Researcher: The target is a DUF1877 family protein, with the sequence: MLIQLELTSELDITQLRQYDDQYDNEISVLTDICTELSKNKLNQFKIQAFSNELWPVDIETDLVVLLEQLPVCIREINLGSDSSIDLYEQGISREILLKFNQGNYNCYGKSHDGIWVPSYAENISQTDLLKMLKTFLDHFLSALKNKHSNKYLVQWLSDNT

The starting minibinder is: MKKLTKKERKKVLQKAQNRVQRSLTAQMKFYKQMASAAEADGDEETYVFASAVAEVLKAEMRAAKKKFKELFAQ

Modeller: Every structure and binding effect here is inferred by computation rather than observed.

Researcher: The first swap is Lys29→Tyr in the binder's first helix, where the lysine forms a salt bridge with target Asp32. How would you describe its impact on binding?

Modeller: Strongly positive, by prediction. The tyrosine lies against target Arg17, Asp32, Thr35 and Glu36 and hydrogen-bonds to Glu36, while binder Thr25 gains contact with target Ser28 and Thr31. That broader fit probably outweighs the loss of salt bridges here and at binder Lys11. This variant becomes the reference, the best design so far, on which the next step builds.

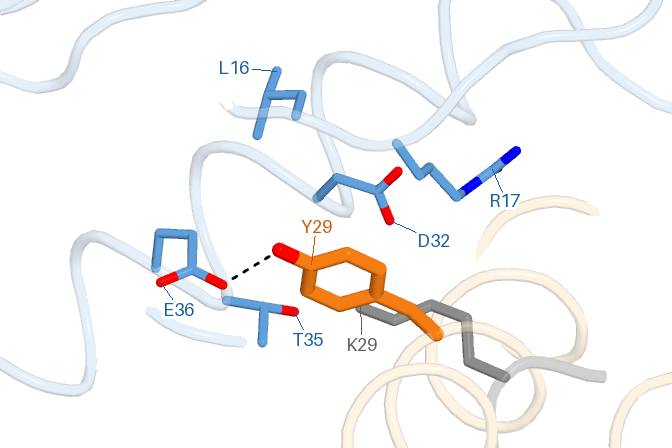
Lys29→Tyr near target Arg17, Asp32 and Glu36, with the old side chain gray, the new one orange and target residues blue. These views use one predicted model apiece and draw its polar contacts as dashes; only those that persist from model to model count as bonds in the text.

Researcher: Binder Met61, in the second helix, rests against target Tyr23. Does Met61→Trp compromise recognition of the target?

Modeller: Yes, predicted recognition is badly compromised, so methionine stays. Tryptophan touches target Gln22, Tyr23 and Asp24 and bonds to the Tyr23 backbone, but the binder shifts and its Gln21 loses several contacts. The bulky ring seems to win its place at a neighbour's expense.

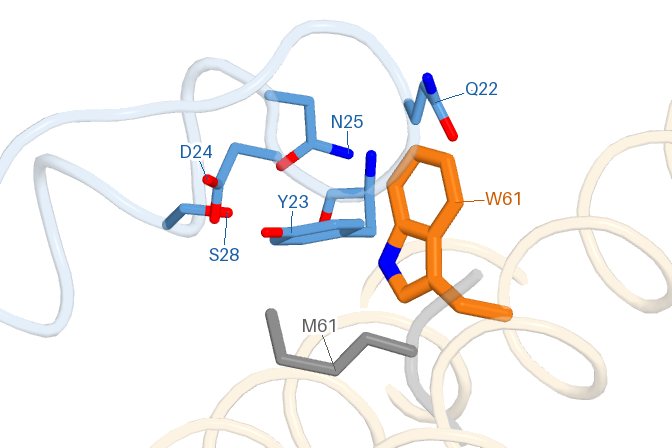
Met61→Trp beside target Gln22, Tyr23 and Asp24.

Researcher: Binder Gln33 hydrogen-bonds to target Glu36 and Lys39. Binder Lys65 bonds to the backbone of target Asp21 and Asp24 and touches Tyr23. Does Gln33→His with Lys65→Phe sacrifice binding strength?

Modeller: Yes, much of the modelled strength is sacrificed, and neither is kept. Histidine finds no lasting partner, and phenylalanine lies along target residues Gln22 to Asn25 without bonding to them. Lost hydrogen bonds are a plausible cause, though this step cannot divide the blame.

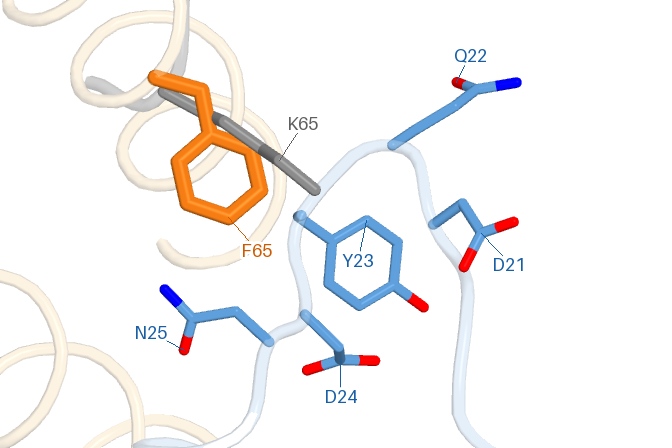
Lys65→Phe beside target residues Asp21 to Asn25.

Researcher: Should Tyr29→Leu go into the affinity-maturation round? It replaces the ring that spans target Arg17, Asp32, Thr35 and Glu36.

Modeller: No; it is predicted to undermine binding severely. Leucine reaches only target Arg17, and binder Gln33 loses its hydrogen bonds too. Hydrophobicity alone apparently cannot replace tyrosine's reach and hydroxyl on this polar surface.

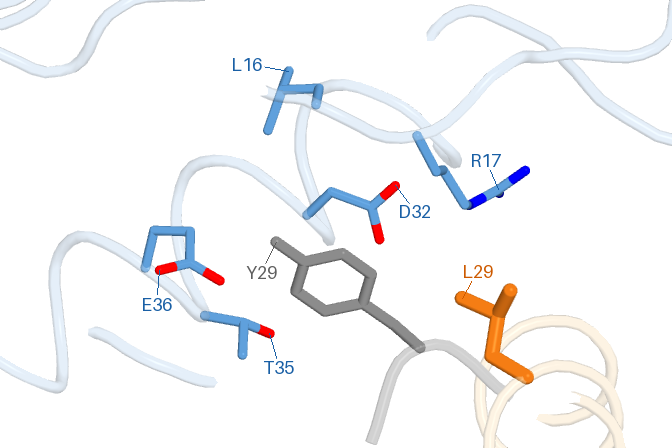
Tyr29→Leu near target Arg17, Asp32, Thr35 and Glu36.

Researcher: Binder Gln21, in the first helix, bonds to target Ser28 and the Tyr23 backbone and touches Asn25 and Ile27. Would Gln21→Ile hurt the binder's grip?

Modeller: Yes, it is expected to weaken binding, so glutamine stays. Only the contact with target Ile27 survives. Isoleucine's side chain cannot form hydrogen bonds, which probably accounts for the loss.

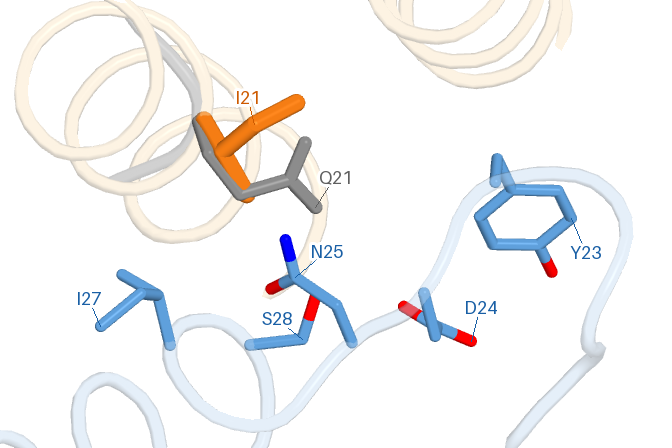
Gln21→Ile among target Tyr23, Asn25, Ile27 and Ser28.

Researcher: Binder Ala26, in the same helix, just grazes target Thr31. How would you describe the impact of Ala26→Ile?

Modeller: Positive, the prediction says. Isoleucine settles against target Thr31 and Glu60, probably filling space that alanine's methyl group leaves empty. It joins Tyr29 in the reference.

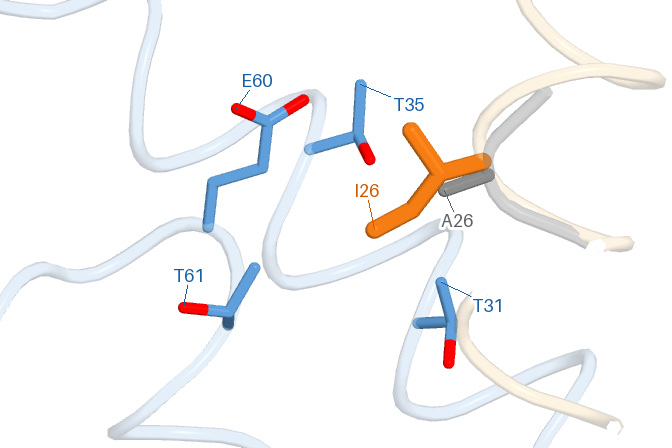
Ala26→Ile near target Thr31 and Glu60.

Researcher: Binder Lys15 pairs with target Asp86 and touches Tyr88, while binder Lys58 leans on target Tyr23. Does Lys15→Glu with Lys58→Phe compromise recognition?

Modeller: Yes, predicted recognition suffers greatly, and both are dropped. The variant has no reliable placement on the target, so its contacts are unknown. Repulsion between the glutamate and target Asp86 is a reasonable guess, but the phenylalanine may contribute.

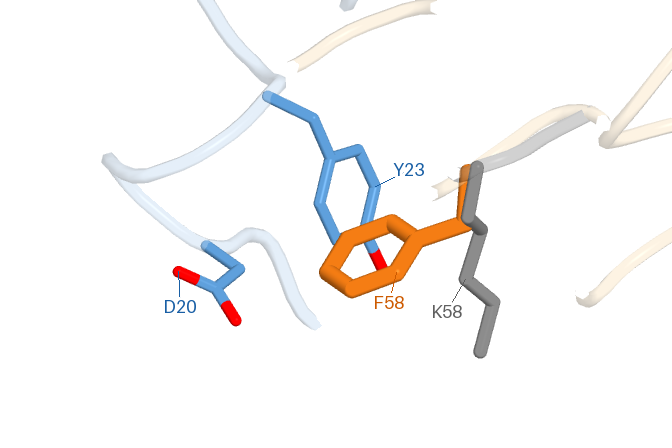
Lys58→Phe near target Asp20 and Tyr23, with the variant overlaid on the reference pose.

Researcher: Binder Lys11, in the first helix, has no stable target contact in the reference. Does Lys11→Thr sacrifice binding strength?

Modeller: No, computed strength is roughly preserved. Threonine makes no lasting contact either, which suggests this position contributes little. The reference keeps its lysine.

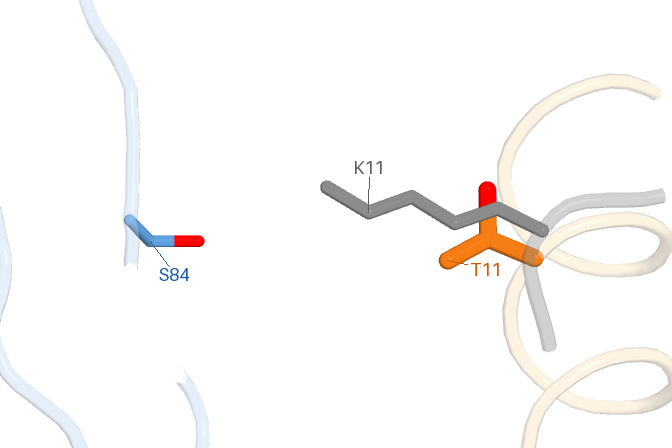
Lys11→Thr shown with target Ser84.

Researcher: Binder Arg22 forms salt bridges with target Glu68 and Glu89, bonds to Tyr88 and touches Val64. Should Arg22→Lys go forward for affinity maturation?

Modeller: No; it undermines modelled binding severely. Lysine retains target Val64 and Glu89 but loses Glu68 and Tyr88, and binder Lys15, Arg19 and Gln33 also give up contacts. The charge is the same, so arginine's forked tip, able to engage several partners at once, is probably what matters.

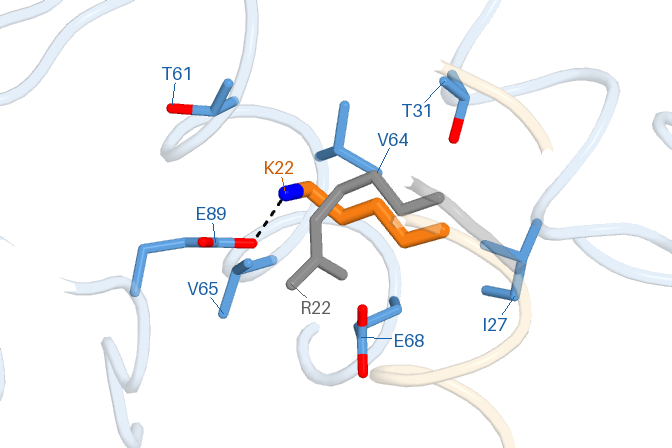
Arg22→Lys among target Val64, Glu68 and Glu89.

Researcher: Binder Gln17 only brushes target Asn25, and binder Lys58 rests on target Tyr23. Would Gln17→Ile with Lys58→His hurt the grip?

Modeller: Yes, predicted binding weakens sharply, so neither is kept. Isoleucine has no stable partner, histidine still meets target Tyr23, and binder Arg62 loses target Gln22. These small changes don't explain so large a drop, and neither swap is tested alone.

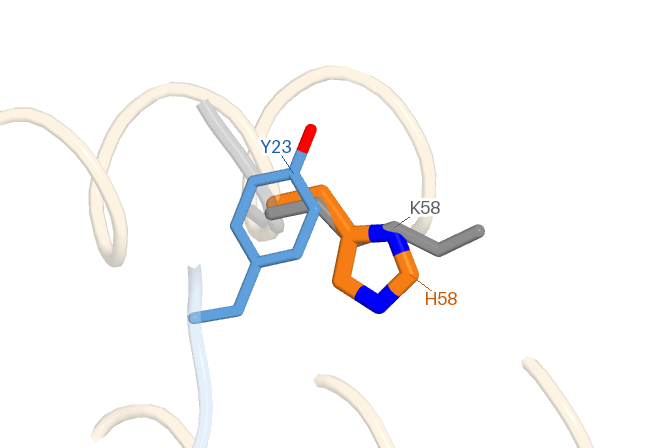
Lys58→His beside target Tyr23.

Researcher: Binder Ile26 touches target Thr31 and Glu60, and binder Tyr29 covers target Arg17, Asp32, Thr35 and Glu36. What is the impact of Ile26→Pro with Tyr29→Phe?

Modeller: Strongly negative, as modelled, and the reference stands. Proline keeps only target Thr31 and phenylalanine only target Arg17, while binder Thr25, Met28 and Gln33 lose contacts. Proline tends to disrupt helices, and phenylalanine lacks the hydroxyl that bonds to target Glu36. Either or both could be responsible.

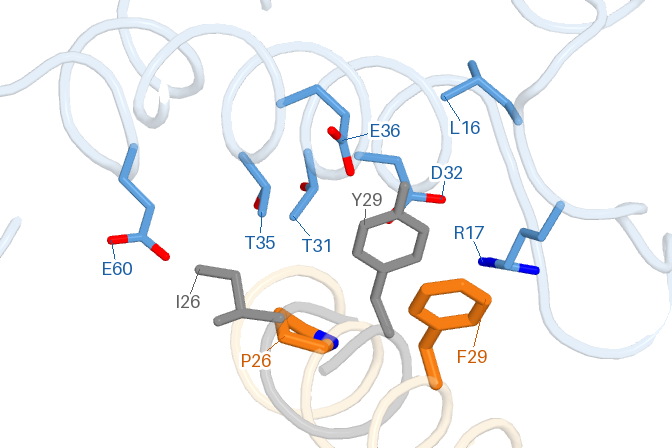
Ile26→Pro and Tyr29→Phe near target Arg17, Thr31, Glu36 and Glu60.

Researcher: Does Gln33→Ile compromise recognition? This first-helix glutamine bonds to target Glu36 and Lys39.

Modeller: Yes, recognition is predicted to suffer, so glutamine stays. Isoleucine holds on to nothing on the target. These charged partners seem to call for a side chain that can donate and accept hydrogen bonds at the right distance.

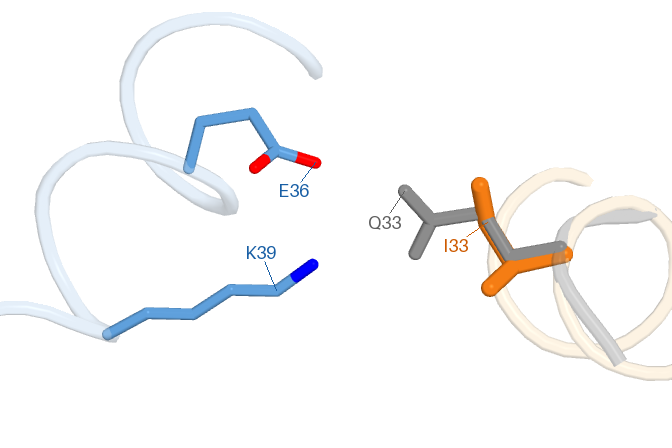
Gln33→Ile near target Glu36 and Lys39.

Researcher: Binder Gln33 still has those bonds, and binder Lys65 bonds to the backbone of target Asp21 and Asp24. Does Gln33→Tyr with Lys65→Tyr sacrifice strength?

Modeller: Yes, a great deal of predicted strength is lost, and both are set aside. No trustworthy bound arrangement emerges, so contacts cannot explain it. Rigid rings may be poor substitutes for flexible polar side chains here, but their separate effects are unknown.

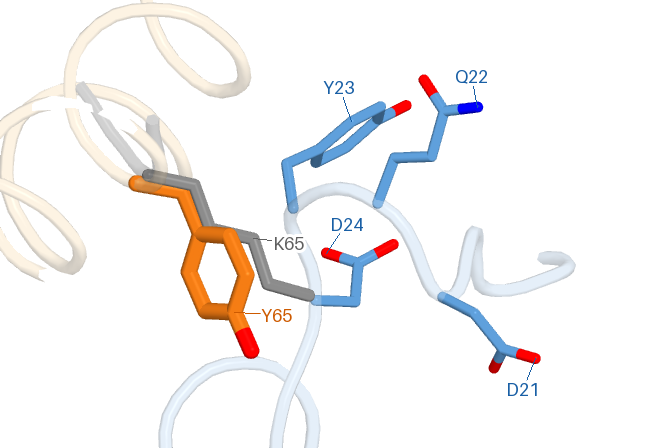
Lys65→Tyr beside target residues Asp21 to Asp24.

Researcher: Binder Arg19, in the first helix, lies against target Tyr88 and forms a salt bridge with Glu89. Should Arg19→Glu go into the maturation round?

Modeller: No; it is expected to undermine binding badly. The variant cannot be placed on the target with confidence. Reversing the charge probably turns attraction to target Glu89 into repulsion.

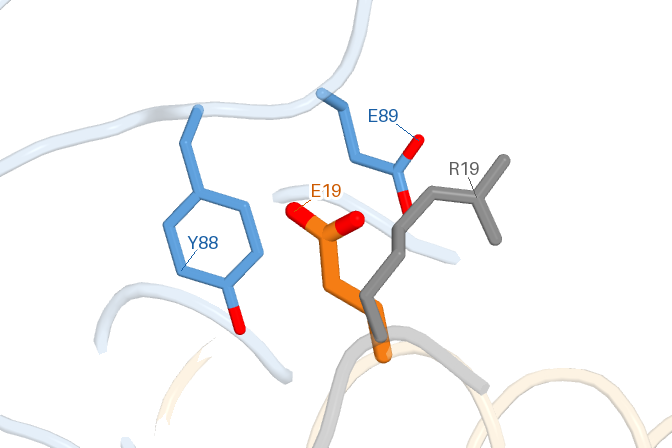
Arg19→Glu near target Tyr88 and Glu89, with the variant overlaid on the reference pose.

Researcher: Would Lys15→Arg hurt the grip? The lysine pairs with target Asp86 and touches Tyr88.

Modeller: Yes, modelled binding weakens, so lysine stays. Arginine keeps the salt bridge and lies against both target residues, so the contacts don't explain the decline. Even a swap that preserves charge and partners can carry a cost.

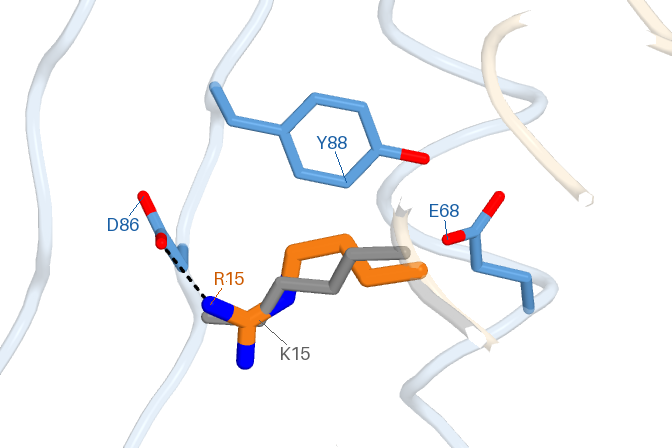
Lys15→Arg near target Glu68, Asp86 and Tyr88.

Researcher: Binder Ile26 sits against target Thr31 and Glu60, and nearby binder Met28 against target Arg17. How would you describe the impact of Ile26→Lys with Met28→Leu?

Modeller: Positive, by prediction, and both enter the reference. Lysine keeps isoleucine's contacts and adds a hydrogen bond to target Thr61, while leucine meets target Tyr23 instead of Arg17. Binder Gln33 loses its bond to target Lys39. Lysine's long stem and charged tip may suit the acidic surroundings, and leucine may suit the aromatic ring, but the credit belongs to the pair.

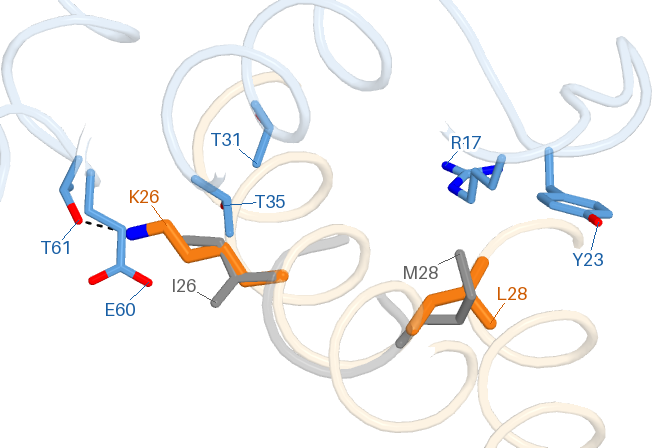
Ile26→Lys and Met28→Leu near target Arg17, Tyr23, Thr31, Glu60 and Thr61.

Researcher: Binder Arg62, in the second helix, touches target Gln22 and Tyr23. Does Arg62→Phe compromise recognition?

Modeller: No, predicted recognition is essentially unaffected. Phenylalanine keeps only the contact with target Gln22. This arginine forms no salt bridge with the target, which may be why its charge is dispensable. The reference is unchanged.

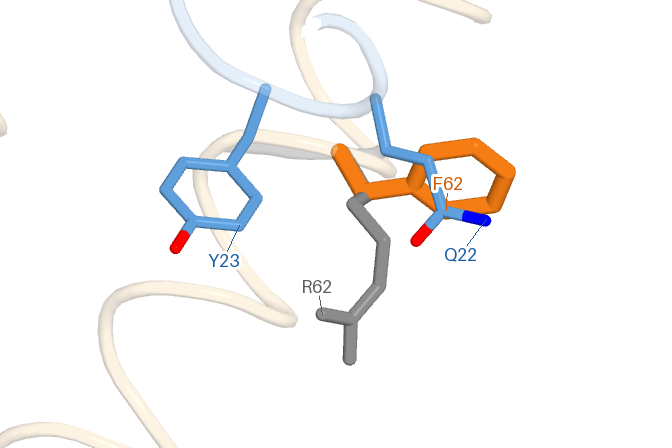
Arg62→Phe beside target Gln22 and Tyr23.

Researcher: Binder Gln21 bonds to target Ser28 and the Tyr23 backbone and touches Asn25 and Ile27. Does Gln21→Asn sacrifice strength?

Modeller: Yes, computed strength falls, so glutamine remains. Asparagine bonds to target Asn25 and Ser28 but misses Ile27 and the Tyr23 backbone. Taken with the isoleucine variant, this suggests the site needs both an amide and glutamine's length.

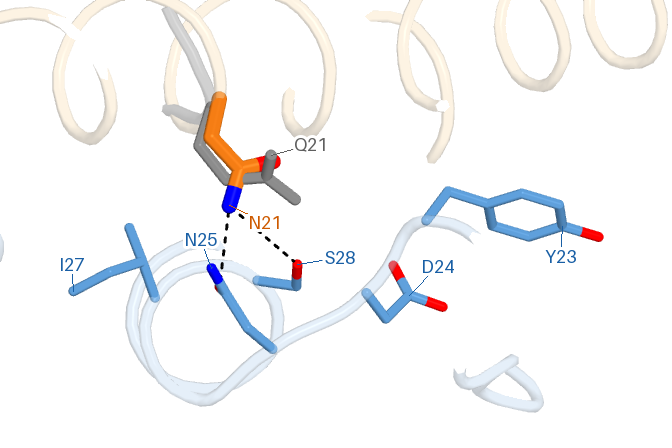
Gln21→Asn among target Tyr23, Asn25, Ile27 and Ser28.

Researcher: Would Met61→Ile hurt the grip, given that the methionine rests on target Tyr23?

Modeller: Yes, it is predicted to weaken binding greatly, and it is dropped. Isoleucine still touches target Tyr23, but binder Gln21 loses target Ile27 and Ser28. Tryptophan also disturbs that glutamine, so methionine's flexible, unbranched shape may be what lets the neighbouring contacts form.

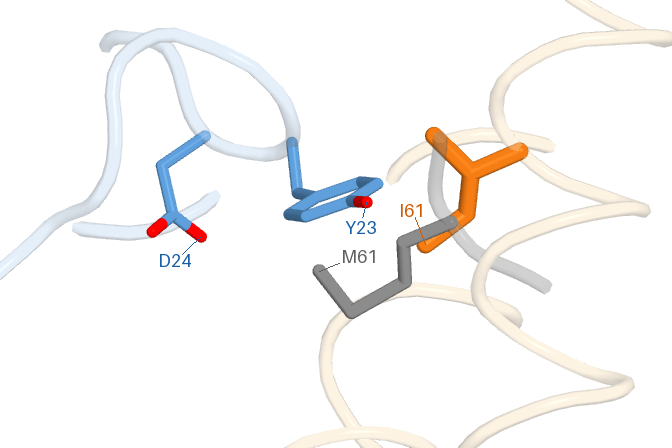
Met61→Ile beside target Tyr23 and Asp24.

Researcher: Which design ranks best overall?

Modeller: The one carrying Ala26→Lys, Met28→Leu and Lys29→Tyr relative to the start. It is predicted to bind far better than the starting design, with a confidently modelled interface. Its sequence is: MKKLTKKERKKVLQKAQNRVQRSLTKQLYFYKQMASAAEADGDEETYVFASAVAEVLKAEMRAAKKKFKELFAQ

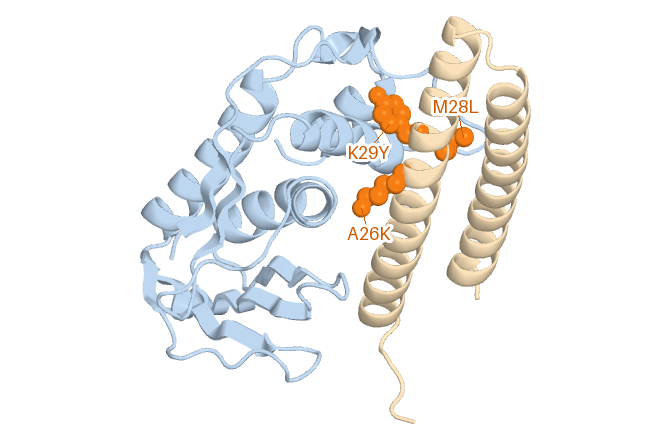
The final complex, with the target pale blue, the binder pale orange and side chains that differ from the start as orange spheres.

Researcher: What does this target want from a binder?

Modeller: The predictions favor a first helix that offers specific positive side chains to the target's acidic residues: lysine at 15 for Asp86, arginine at 19 for Glu89, and arginine at 22 for Glu68 and Glu89. They also favor hydrogen bonds with the right reach, from binder Gln21 to target Ser28 and the Tyr23 backbone, and from binder Tyr29 and Gln33 to target Glu36. Binder position 26 does better with isoleucine than alanine, and better again with lysine when leucine occupies 28.

On the second helix, the predictions favor keeping methionine at 61 against target Tyr23. Binder Lys58 and Lys65 look worth retaining, though that evidence comes only from paired swaps. Binder positions 11 and 62 tolerate the swaps tried. The changes to avoid are charge reversal facing the acidic patch, hydrophobic replacements for hydrogen-bonding side chains, shorter side chains at 21 or 22, and bulky or branched ones at 61.